# Minibinder design review: aspartate carbamoyltransferase

The target was aspartate carbamoyltransferase.

Target sequence: MIKTRHLLDLDDADRPFIEALIARARQFKQGIPNEGSRLRGRVVLGMFFETSTRTTTSFAVAAQRLGAAWINFRTDGSSLSKGESLEDTMHTVQAIGADAIVVRHPEAGFPQALARHFDGAILNAGDGAHAHPTQGLLDAMTLLEEFGDLTGRRLVICGDIRHSRVARSSARAAWLLGAAVTLCGPPSLLPPSEPGWGFAQLSSDFDAVLSAADALMLLRVQKERALGDDLPPYEDLAKWYGLTQARASMLAPHCIIMHPGPVNRDIEVEGQLMRNERSRIDRQVENGVYVRMAVLERTLGQASRERAA

Starting binder sequence: SGEAKFMVDLMAAYVLALMQQGTPQDEIEKAMERLKKPIPDDLVDEAYEIGKRQYEREVAEAQ

Modelled complex:
């Protein structure tokens, strides 16, 4: 595996990388000595061009638990894009002394563009419909905690697959760990024919895939991203692709329910099901902190130790 | 301009972070002088005031 300071996506990840990251996250979850000193003196800048309280808070807690300083920068009105003066803007980032940037941006590829103008590490917190790598890792960790071994376990991801960076990253992470992945949604919202989705089975029949699932991940409908007439009416999405109580009764007794959040109640999942014994949504949130701790330590810890020695 | 606003807002976030961490005022002043080397003074001064006001609002709301 190529050692890289960046985490831009999981497209080039392999199973050993995923396993090592999750193993380290589990160690943080169990408690390790001196966690608060591991990134002492390091500075992590959160650059969020798109609102995300959950992900911002998760990275902030992770950085602070490791002893790093966290700078919270959120701007939803900035005109800064891939084609604007990133060189001049990065001059300010360099003067502040940031060691890593955690970035979320509505344009796919913005983290790669930022990486070309920054000497430190870029950690992608979501870029359009392309990638959400730490979400993929935390979802895979949650599956491993539940099942121990994902070989042959069936993960169904249901909803707006085409526009979901979560589906893209979480499906790949689970598949690399041995899961059989089914991507389910309206035909217009299934992934386009392109490389990188060939590992998954596709279905537009939610009822047909429920009884065999070991884990079911529901996706929020992204109304703000569905420009034009491609999005089915939300009533049809709820009717044919929502997890109702009737559909939940079709699930195997051991099947868990996951959702990356935030949830549109009574569109993709009935509200009572979010909090029942099948739900792992709170565990996904908890595991996100430990995955982000492992990612930050991997990215920043070796360089700090090497310089200190 | 959009670039100037972005730079001011980023530096204001940095000022806010320093104050939230309890950084002594003389160290904050040194950090501002360091920023003024590559960045025009008026932009750094504006960012300082924005970050300071945001910090003061947070302290007042926590009481």
């Amino acid at each position: 595996m190529i050692k890289t300071r960046h985490l831009l996506d999981l497209d080039d990840a392999d199973r050993p990388f995923i396993e090592a990251l999750i193993a380290r996250a589990r160690q943080f979850k169990q408690g390790i000595p001196n966690e608060g000193s591991r990134l002492r003196g390091r500075v992590v800048l959160g650059m969020f061009f798109e609102t995300s309280t959950r992900t911002t808070t998760s990275f902030a807690v992770a950085a602070q638990r490791l002893g790093a300083a966290w700078i919270n920068f959120r701007t939803d009105g900035s005109s800064l894009s891939k084609g604007e003066s990133l060189e001049d803007t990065m001059h300010t980032v360099q003067a502040i002394g940031a060691d890593a940037i955690v970035v979320r941006h509505p344009e796919a590829g913005f983290p790669q563009a930022l990486a070309r103008h920054f000497d430190g590490a870029i950690l992608n917190a979501g870029d359009g419909a392309h990638a959400h790598p730490t979400q993929g890792l935390l979802d895979a960790m949650t599956l491993l905690e539940e099942f121990g071994d994902l070989t042959g376990r069936r993960l169904v991801i249901c909803g707006d697959i085409r526009h979901s960076r979560v589906a893209r990253s979480s499906a790949r992470a689970a598949w690399l760990l041995g899961a059989a992945v089914t991507l389910c949604g309206p035909p217009s919202l299934l992934p386009p024919s392109e490389p990188g989705w060939g590992f998954a089975q596709l279905s537009s029949d939610f009822d047909a895939v429920l009884s065999a699932a070991d884990a079911l991940m529901l996706l929020r409908v992204q109304k703000e991203r569905a420009l034009g007439d491609d999005l089915p009416p939300y009533e049809d999405l709820a009717k044919w692709y929502g997890l109702t109580q009737a559909r939940a009764s079709m699930l195997a007794p051991h099947c868990i329910i996951m959702h990356p959040g935030p949830v549109n109640r009574d569109i993709e999942v009935e509200g009572q099901l979010m909090r029942n014994e099948r739900s792992r949504i709170d565990r996904q949130v908890e595991n996100g902190v430990y995955v982000r701790m492992a990612v930050l330590e991997r990215t920043l810890g070796q360089a700090s130790r090497e310089r200190a020695a | 301009s959009g670039e100037a606003k972005f730079m001011v807002d980023l530096m204001a976030a940095y000022v806010l972070a320093l104050m939230q961490q309890g950084t002594p005022q003389d160290e904050i002043e040194k950090a501002m002088e360091r920023l003024k080397k590559p960045i025009p003074d008026d932009l750094v001064d504006e960012a300082y005031e924005i970050g300071k006001r945001q910090y003061e609002r947070e302290v007042a709301e926590a009481q």

All structures and binding outcomes here were computed predictions rather than measurements.

## Candidate 1: R34N

Binder Arg34, on helix 2, hydrogen-bonded to the backbone of target Ala95. What R34N did was reduce predicted binding, so the starting design remained the current lead. The variant could not be placed reliably, but asparagine was probably too short to reach that backbone.

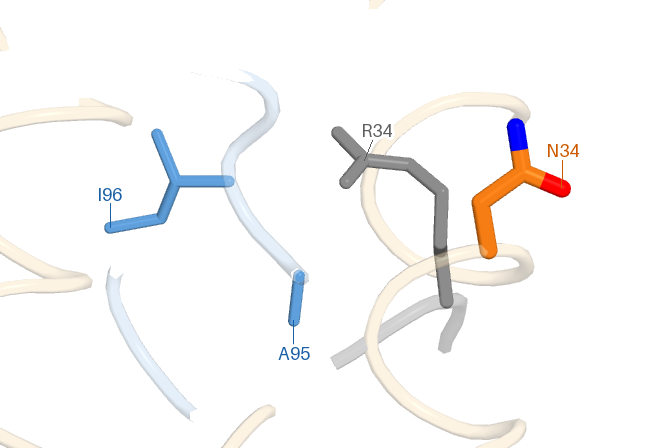
R34N beside target Ala95 and Ile96, with the old side chain gray, the new one orange and target residues blue. In every panel, a dashed line is a polar contact in that particular model; the text follows the consensus of the predictions, so the two can differ.

## Candidate 2: F6L

Binder Phe6, on helix 1, nestled among target Phe49, Phe73, Leu80 and Thr89. Once F6L was made, the binder was predicted to grip far more loosely than the current lead. No dependable pose emerged. Leucine, though hydrophobic, likely could not fill this partly aromatic pocket as the ring had.

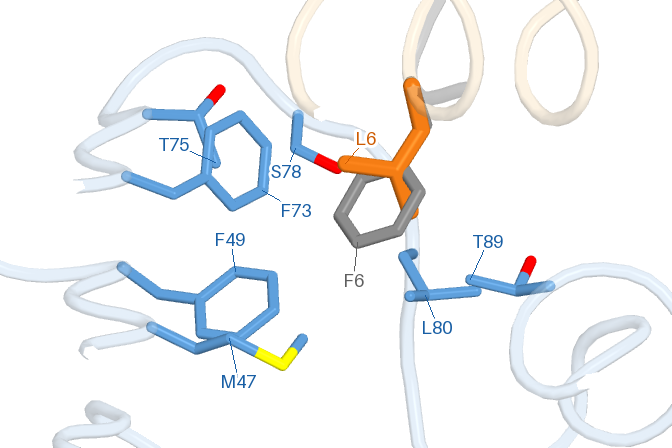
F6L overlaid on the earlier pose, among target residues including Phe49, Phe73, Leu80 and Thr89.

## Candidate 3: Y14V and P38H

Binder Tyr14, on helix 1, lay against target Ile71 and Ile96, while Pro38, on helix 2, met target His91. After Y14V and P38H, predicted affinity was lower. The bound arrangement was uncertain. Valine may have left the isoleucines uncovered, but neither mutation was tested alone.

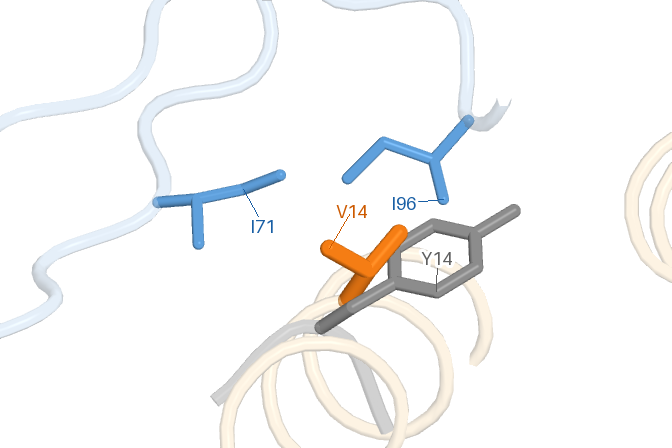
Y14V beside target Ile71 and Ile96.

## Candidate 4: I39H

Binder Ile39, in a loop, rested against target Thr92. When I39H was tried, modelled binding rose, and this became the current lead. His39 hydrogen-bonded to Thr92, suggesting that the threonine hydroxyl favored a polar partner. Binder Met7 also gained contact with target Asp88 and Thr89.

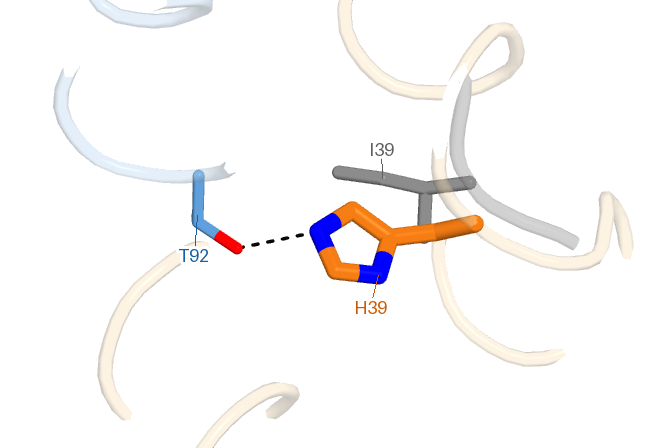
I39H beside target Thr92.

## Candidate 5: P38V

In the current lead, binder Pro38 no longer touched the target consistently. The computed verdict on P38V was a large gain, and the mutation was kept. Val38 sat against target His91. Its compact, branched side chain probably suited that ring, and replacing proline may also have steadied helix 2.

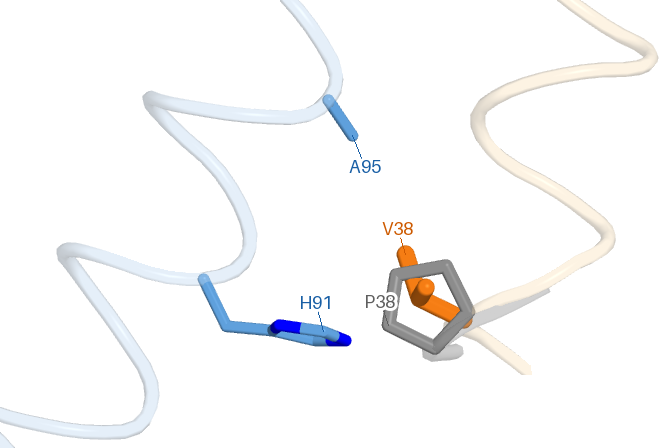
P38V beside target His91 and Ala95.

## Candidate 6: F6H

Binder Phe6 now contacted target Thr75 as well as Phe49, Phe73, Leu80 and Thr89. The F6H variant was predicted to bind far more weakly than the current lead. Its placement was unreliable. Taken with F6L, this suggested that the pocket needed a large nonpolar ring, which the smaller, polar histidine could not supply.

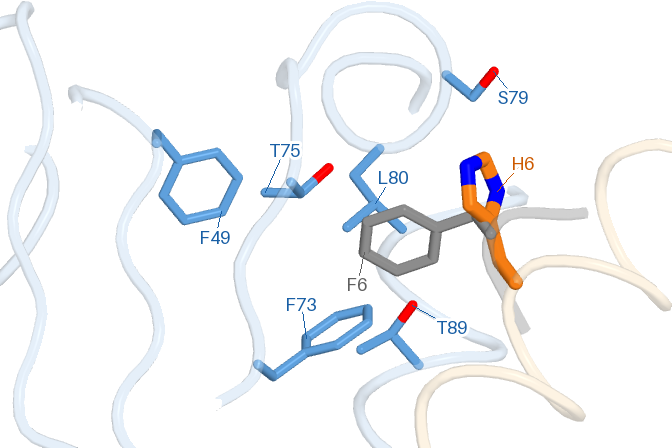
F6H among target residues including Phe49, Phe73, Thr75 and Leu80.

## Candidate 7: L10E and R34W

Binder Leu10, on helix 1, sat among target Leu45, Phe73, Thr92 and Ile96, while Arg34 bonded to the target's Ala95 backbone. Together, L10E and R34W sharply reduced predicted binding and were dropped. No trustworthy pose resulted. Burying a charge in a hydrophobic patch was a plausible cause, although losing the arginine could also have contributed.

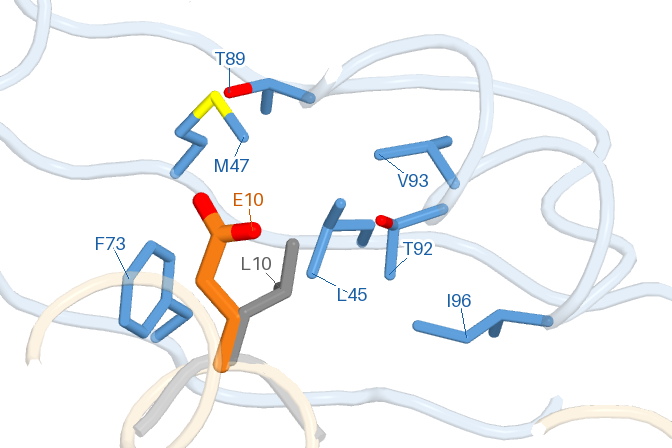
L10E overlaid on the earlier pose, among target residues including Leu45, Phe73, Thr92 and Ile96.

## Candidate 8: Y14F

Binder Tyr14 covered target Ile71 and Ile96. With Y14F made, the binder was expected to grip about as tightly as the current lead, so tyrosine stayed. Phe14 covered the same isoleucines, implying that the hydroxyl added little.

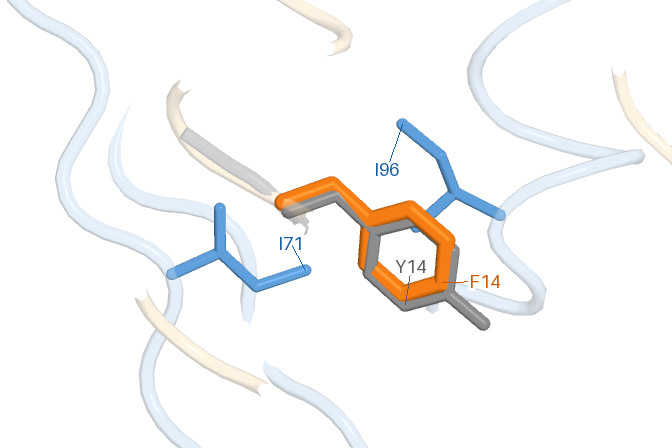
Y14F beside target Ile71 and Ile96.

## Candidate 9: D9E

Binder Asp9, on helix 1, only grazed target Phe73. After D9E, predicted affinity was about the same, and aspartate was retained. Glu9 brushed target Phe73 and Thr75, probably too lightly for its extra length to matter.

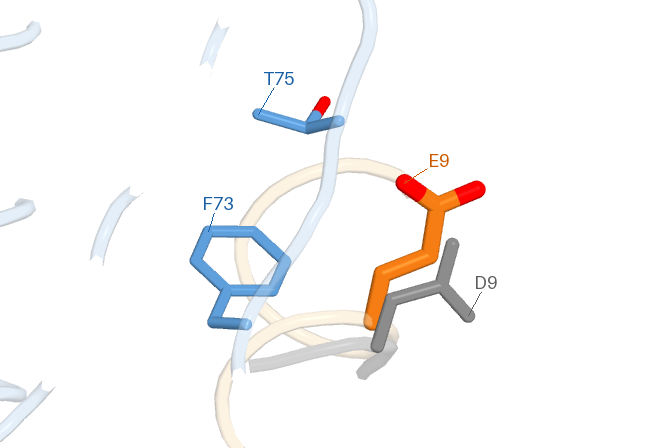
D9E beside target Phe73 and Thr75.

## Candidate 10: M7N and Q21I

On binder helix 1, Met7 leaned on target Asp88 and Thr89, and Gln21 on target Ala69. When M7N and Q21I were tried, modelled binding dropped, and neither was kept. Asn7 hydrogen-bonded to target Thr92, while Ile21 scarcely reached Ala69. The new bond apparently did not offset the packing lost across the pair.

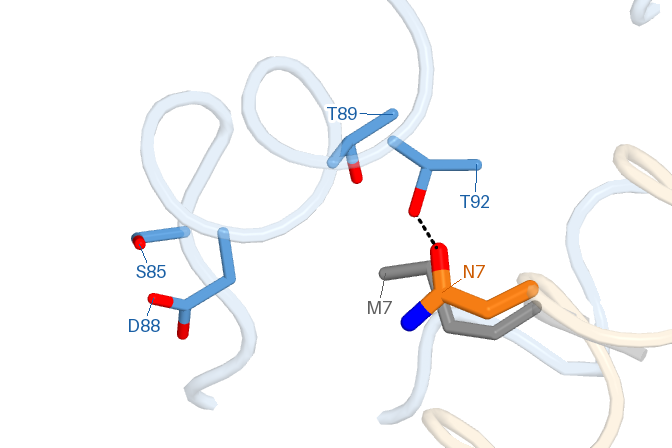
M7N beside target Ser85, Asp88, Thr89 and Thr92.

## Candidate 11: E3F and M7L

Binder Glu3, on helix 1, held its negative charge near target Asp88, while Met7 contacted target Asp88 and Thr89. The predicted verdict on E3F with M7L was a gain, making this the current lead.

Phe3 lay against target Ser85 and Asp88, whereas Leu7 only skimmed Asp88, Thr89 and Thr92. The binder's Gly2 backbone gained a hydrogen bond to target Ser79, and its His39 added packing against Thr92. Trading charge repulsion for surface contact may have helped, but the mutations were not separated.

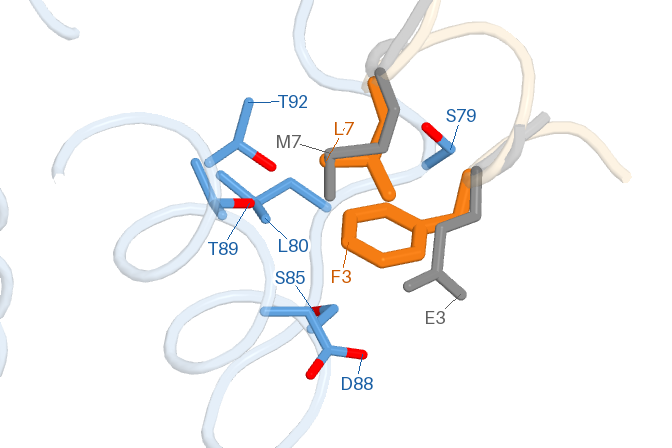
E3F and M7L among target residues including Ser79, Ser85, Asp88 and Thr92.

## Candidate 12: H39K

Binder His39 both touched and hydrogen-bonded to target Thr92. The H39K variant showed predicted binding on par with the current lead and was not adopted. Lys39 preserved those interactions and bonded to the target's Asp88 backbone, while binder Leu35 gained contact with target Ala95. The cost of ordering a flexible lysine may have cancelled these additions.

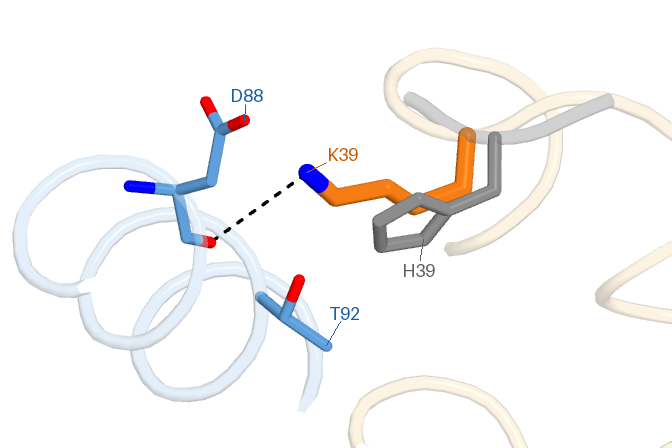
H39K beside target Asp88 and Thr92.

## Candidate 13: A17S

Binder Ala17, on helix 1, touched target Ile71. A17S basically left predicted binding as it was, and the current lead stood. Ser17 kept that contact and hydrogen-bonded to the backbone of target Trp70, perhaps only repaying the cost of removing water from its hydroxyl.

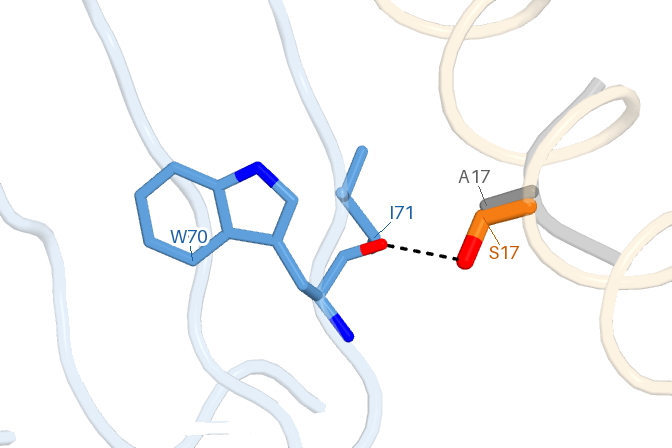
A17S beside target Trp70 and Ile71.

## Candidate 14: A17S and H39N

Binder Ala17 still touched target Ile71, and His39 rested on and bonded to target Thr92. Once A17S and H39N were made, the binder was predicted to grip more tightly, and both were carried forward.

Ser17 again contacted Ile71 and bonded to the target's Trp70 backbone. Asn39 kept only the hydrogen bond to Thr92, and binder Val38 regained a lapsed contact with target His91. Since A17S alone had been neutral, H39N appeared to make the difference, at least alongside Ser17. The smaller asparagine may have let neighboring Val38 settle.

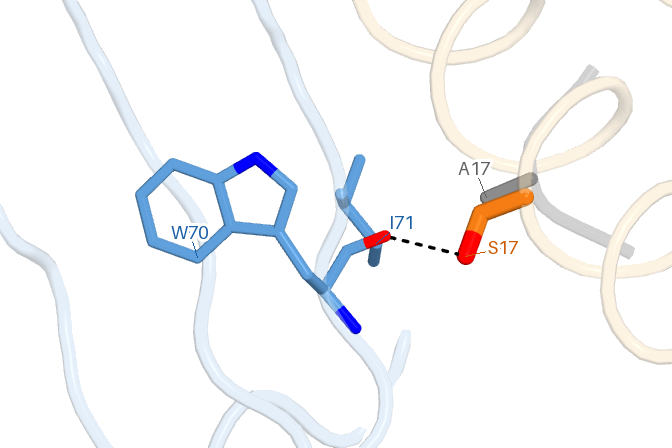
A17S, from the paired mutations, beside target Trp70 and Ile71.

## Candidate 15: A13S and V38F

Binder Ala13, on helix 1, met target Phe73, and Val38 met target His91. After A13S and V38F, computed affinity was lower, and both were discarded. Ser13 kept its contact and bonded to the target's Asn72 backbone, while Phe38 spanned target His91 and Ala95. These added contacts did not explain the loss; a buried hydroxyl or crowding by the ring was possible.

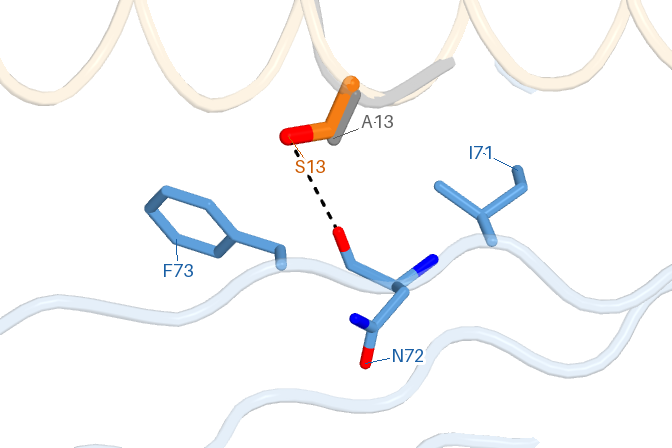
A13S beside target Ile71, Asn72 and Phe73.

## Candidate 16: Q21M

Binder Gln21 now made only glancing contact with target Ala69. When Q21M was tried, modelled binding held steady, so glutamine stayed. Met21 sat more fully against Ala69, but that small side chain probably offered little surface to bury.

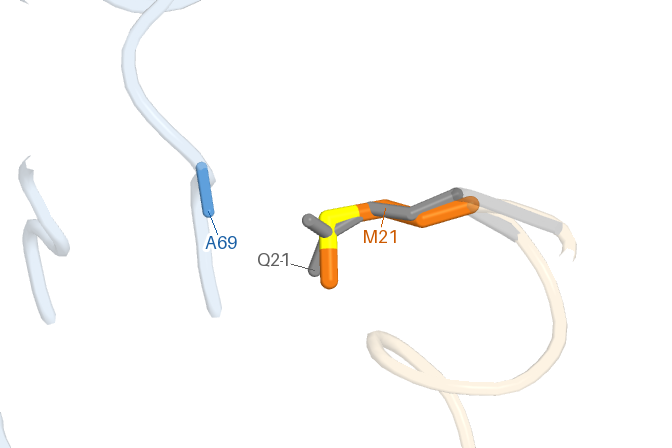
Q21M beside target Ala69.

## Candidate 17: R34V and V38T

Binder Arg34 bonded to the target's Ala95 backbone, and Val38 rested on target His91. The predicted verdict on R34V with V38T was a loss, leaving the current lead in place. Val34 touched Ala95 without the hydrogen bond, and Thr38 only grazed His91 and Ala95. Either change could have been responsible.

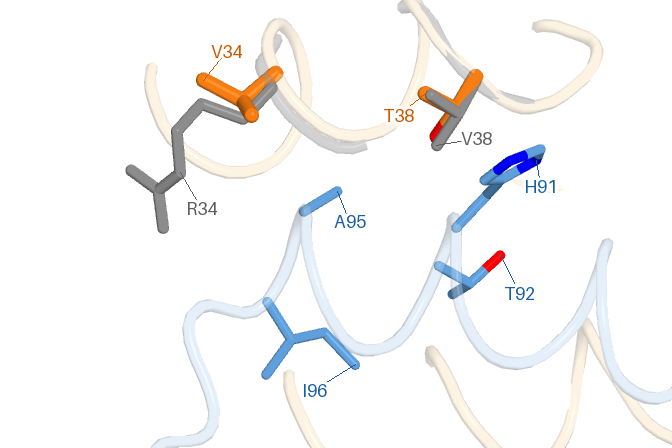
V38T and R34V beside target His91, Thr92, Ala95 and Ile96.

## The final design

Candidate 14 was the best overall, with predicted binding far better than that of the starting design. It carried E3F, M7L, A17S, P38V and I39N, the last by way of histidine, and its interface was modelled with confidence.

Final binder sequence: SGFAKFLVDLMAAYVLSLMQQGTPQDEIEKAMERLKKVNPDDLVDEAYEIGKRQYEREVAEAQ

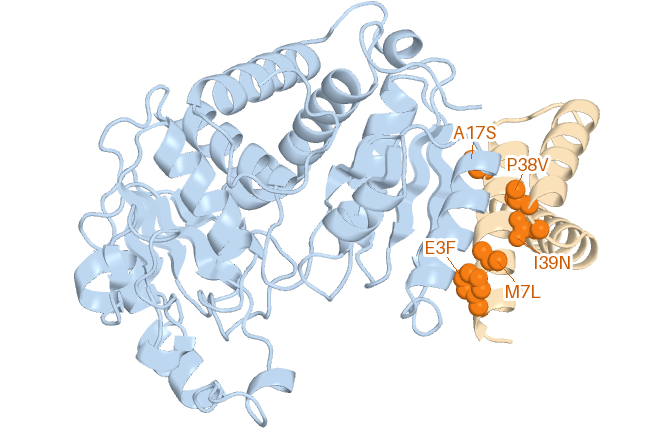
The final complex, with the target pale blue, the binder pale orange and side chains that differ from the start as orange spheres.

## What the target wanted from a binder

The predictions favored a hydrophobic face on binder helix 1. Phe6, in the pocket around target Phe49, Phe73 and Leu80, was the clearest requirement. Less direct evidence, from paired mutations, supported keeping Leu10 and a small Ala13 against target Phe73. At position 14, either tyrosine or phenylalanine served to cover target Ile71 and Ile96.

Around that core, the models favored binder Arg34 reaching the target's Ala95 backbone, Val38 against target His91, and a hydrogen-bonding residue at 39 for target Thr92, with asparagine ranking best alongside Ser17. Binder Phe3 and Leu7 were favored as a pair near target Asp88. The single mutations at binder positions 9, 17 and 21 made little predicted difference.

The predictions argued against leucine or histidine at binder position 6 and against shortening Arg34. More tentatively, they disfavored acidic residues at 3 and 10, a small residue at 14, and bulky or polar residues at 38. Above all, they favored preserving close nonpolar packing, since an added hydrogen bond did not reliably improve predicted binding.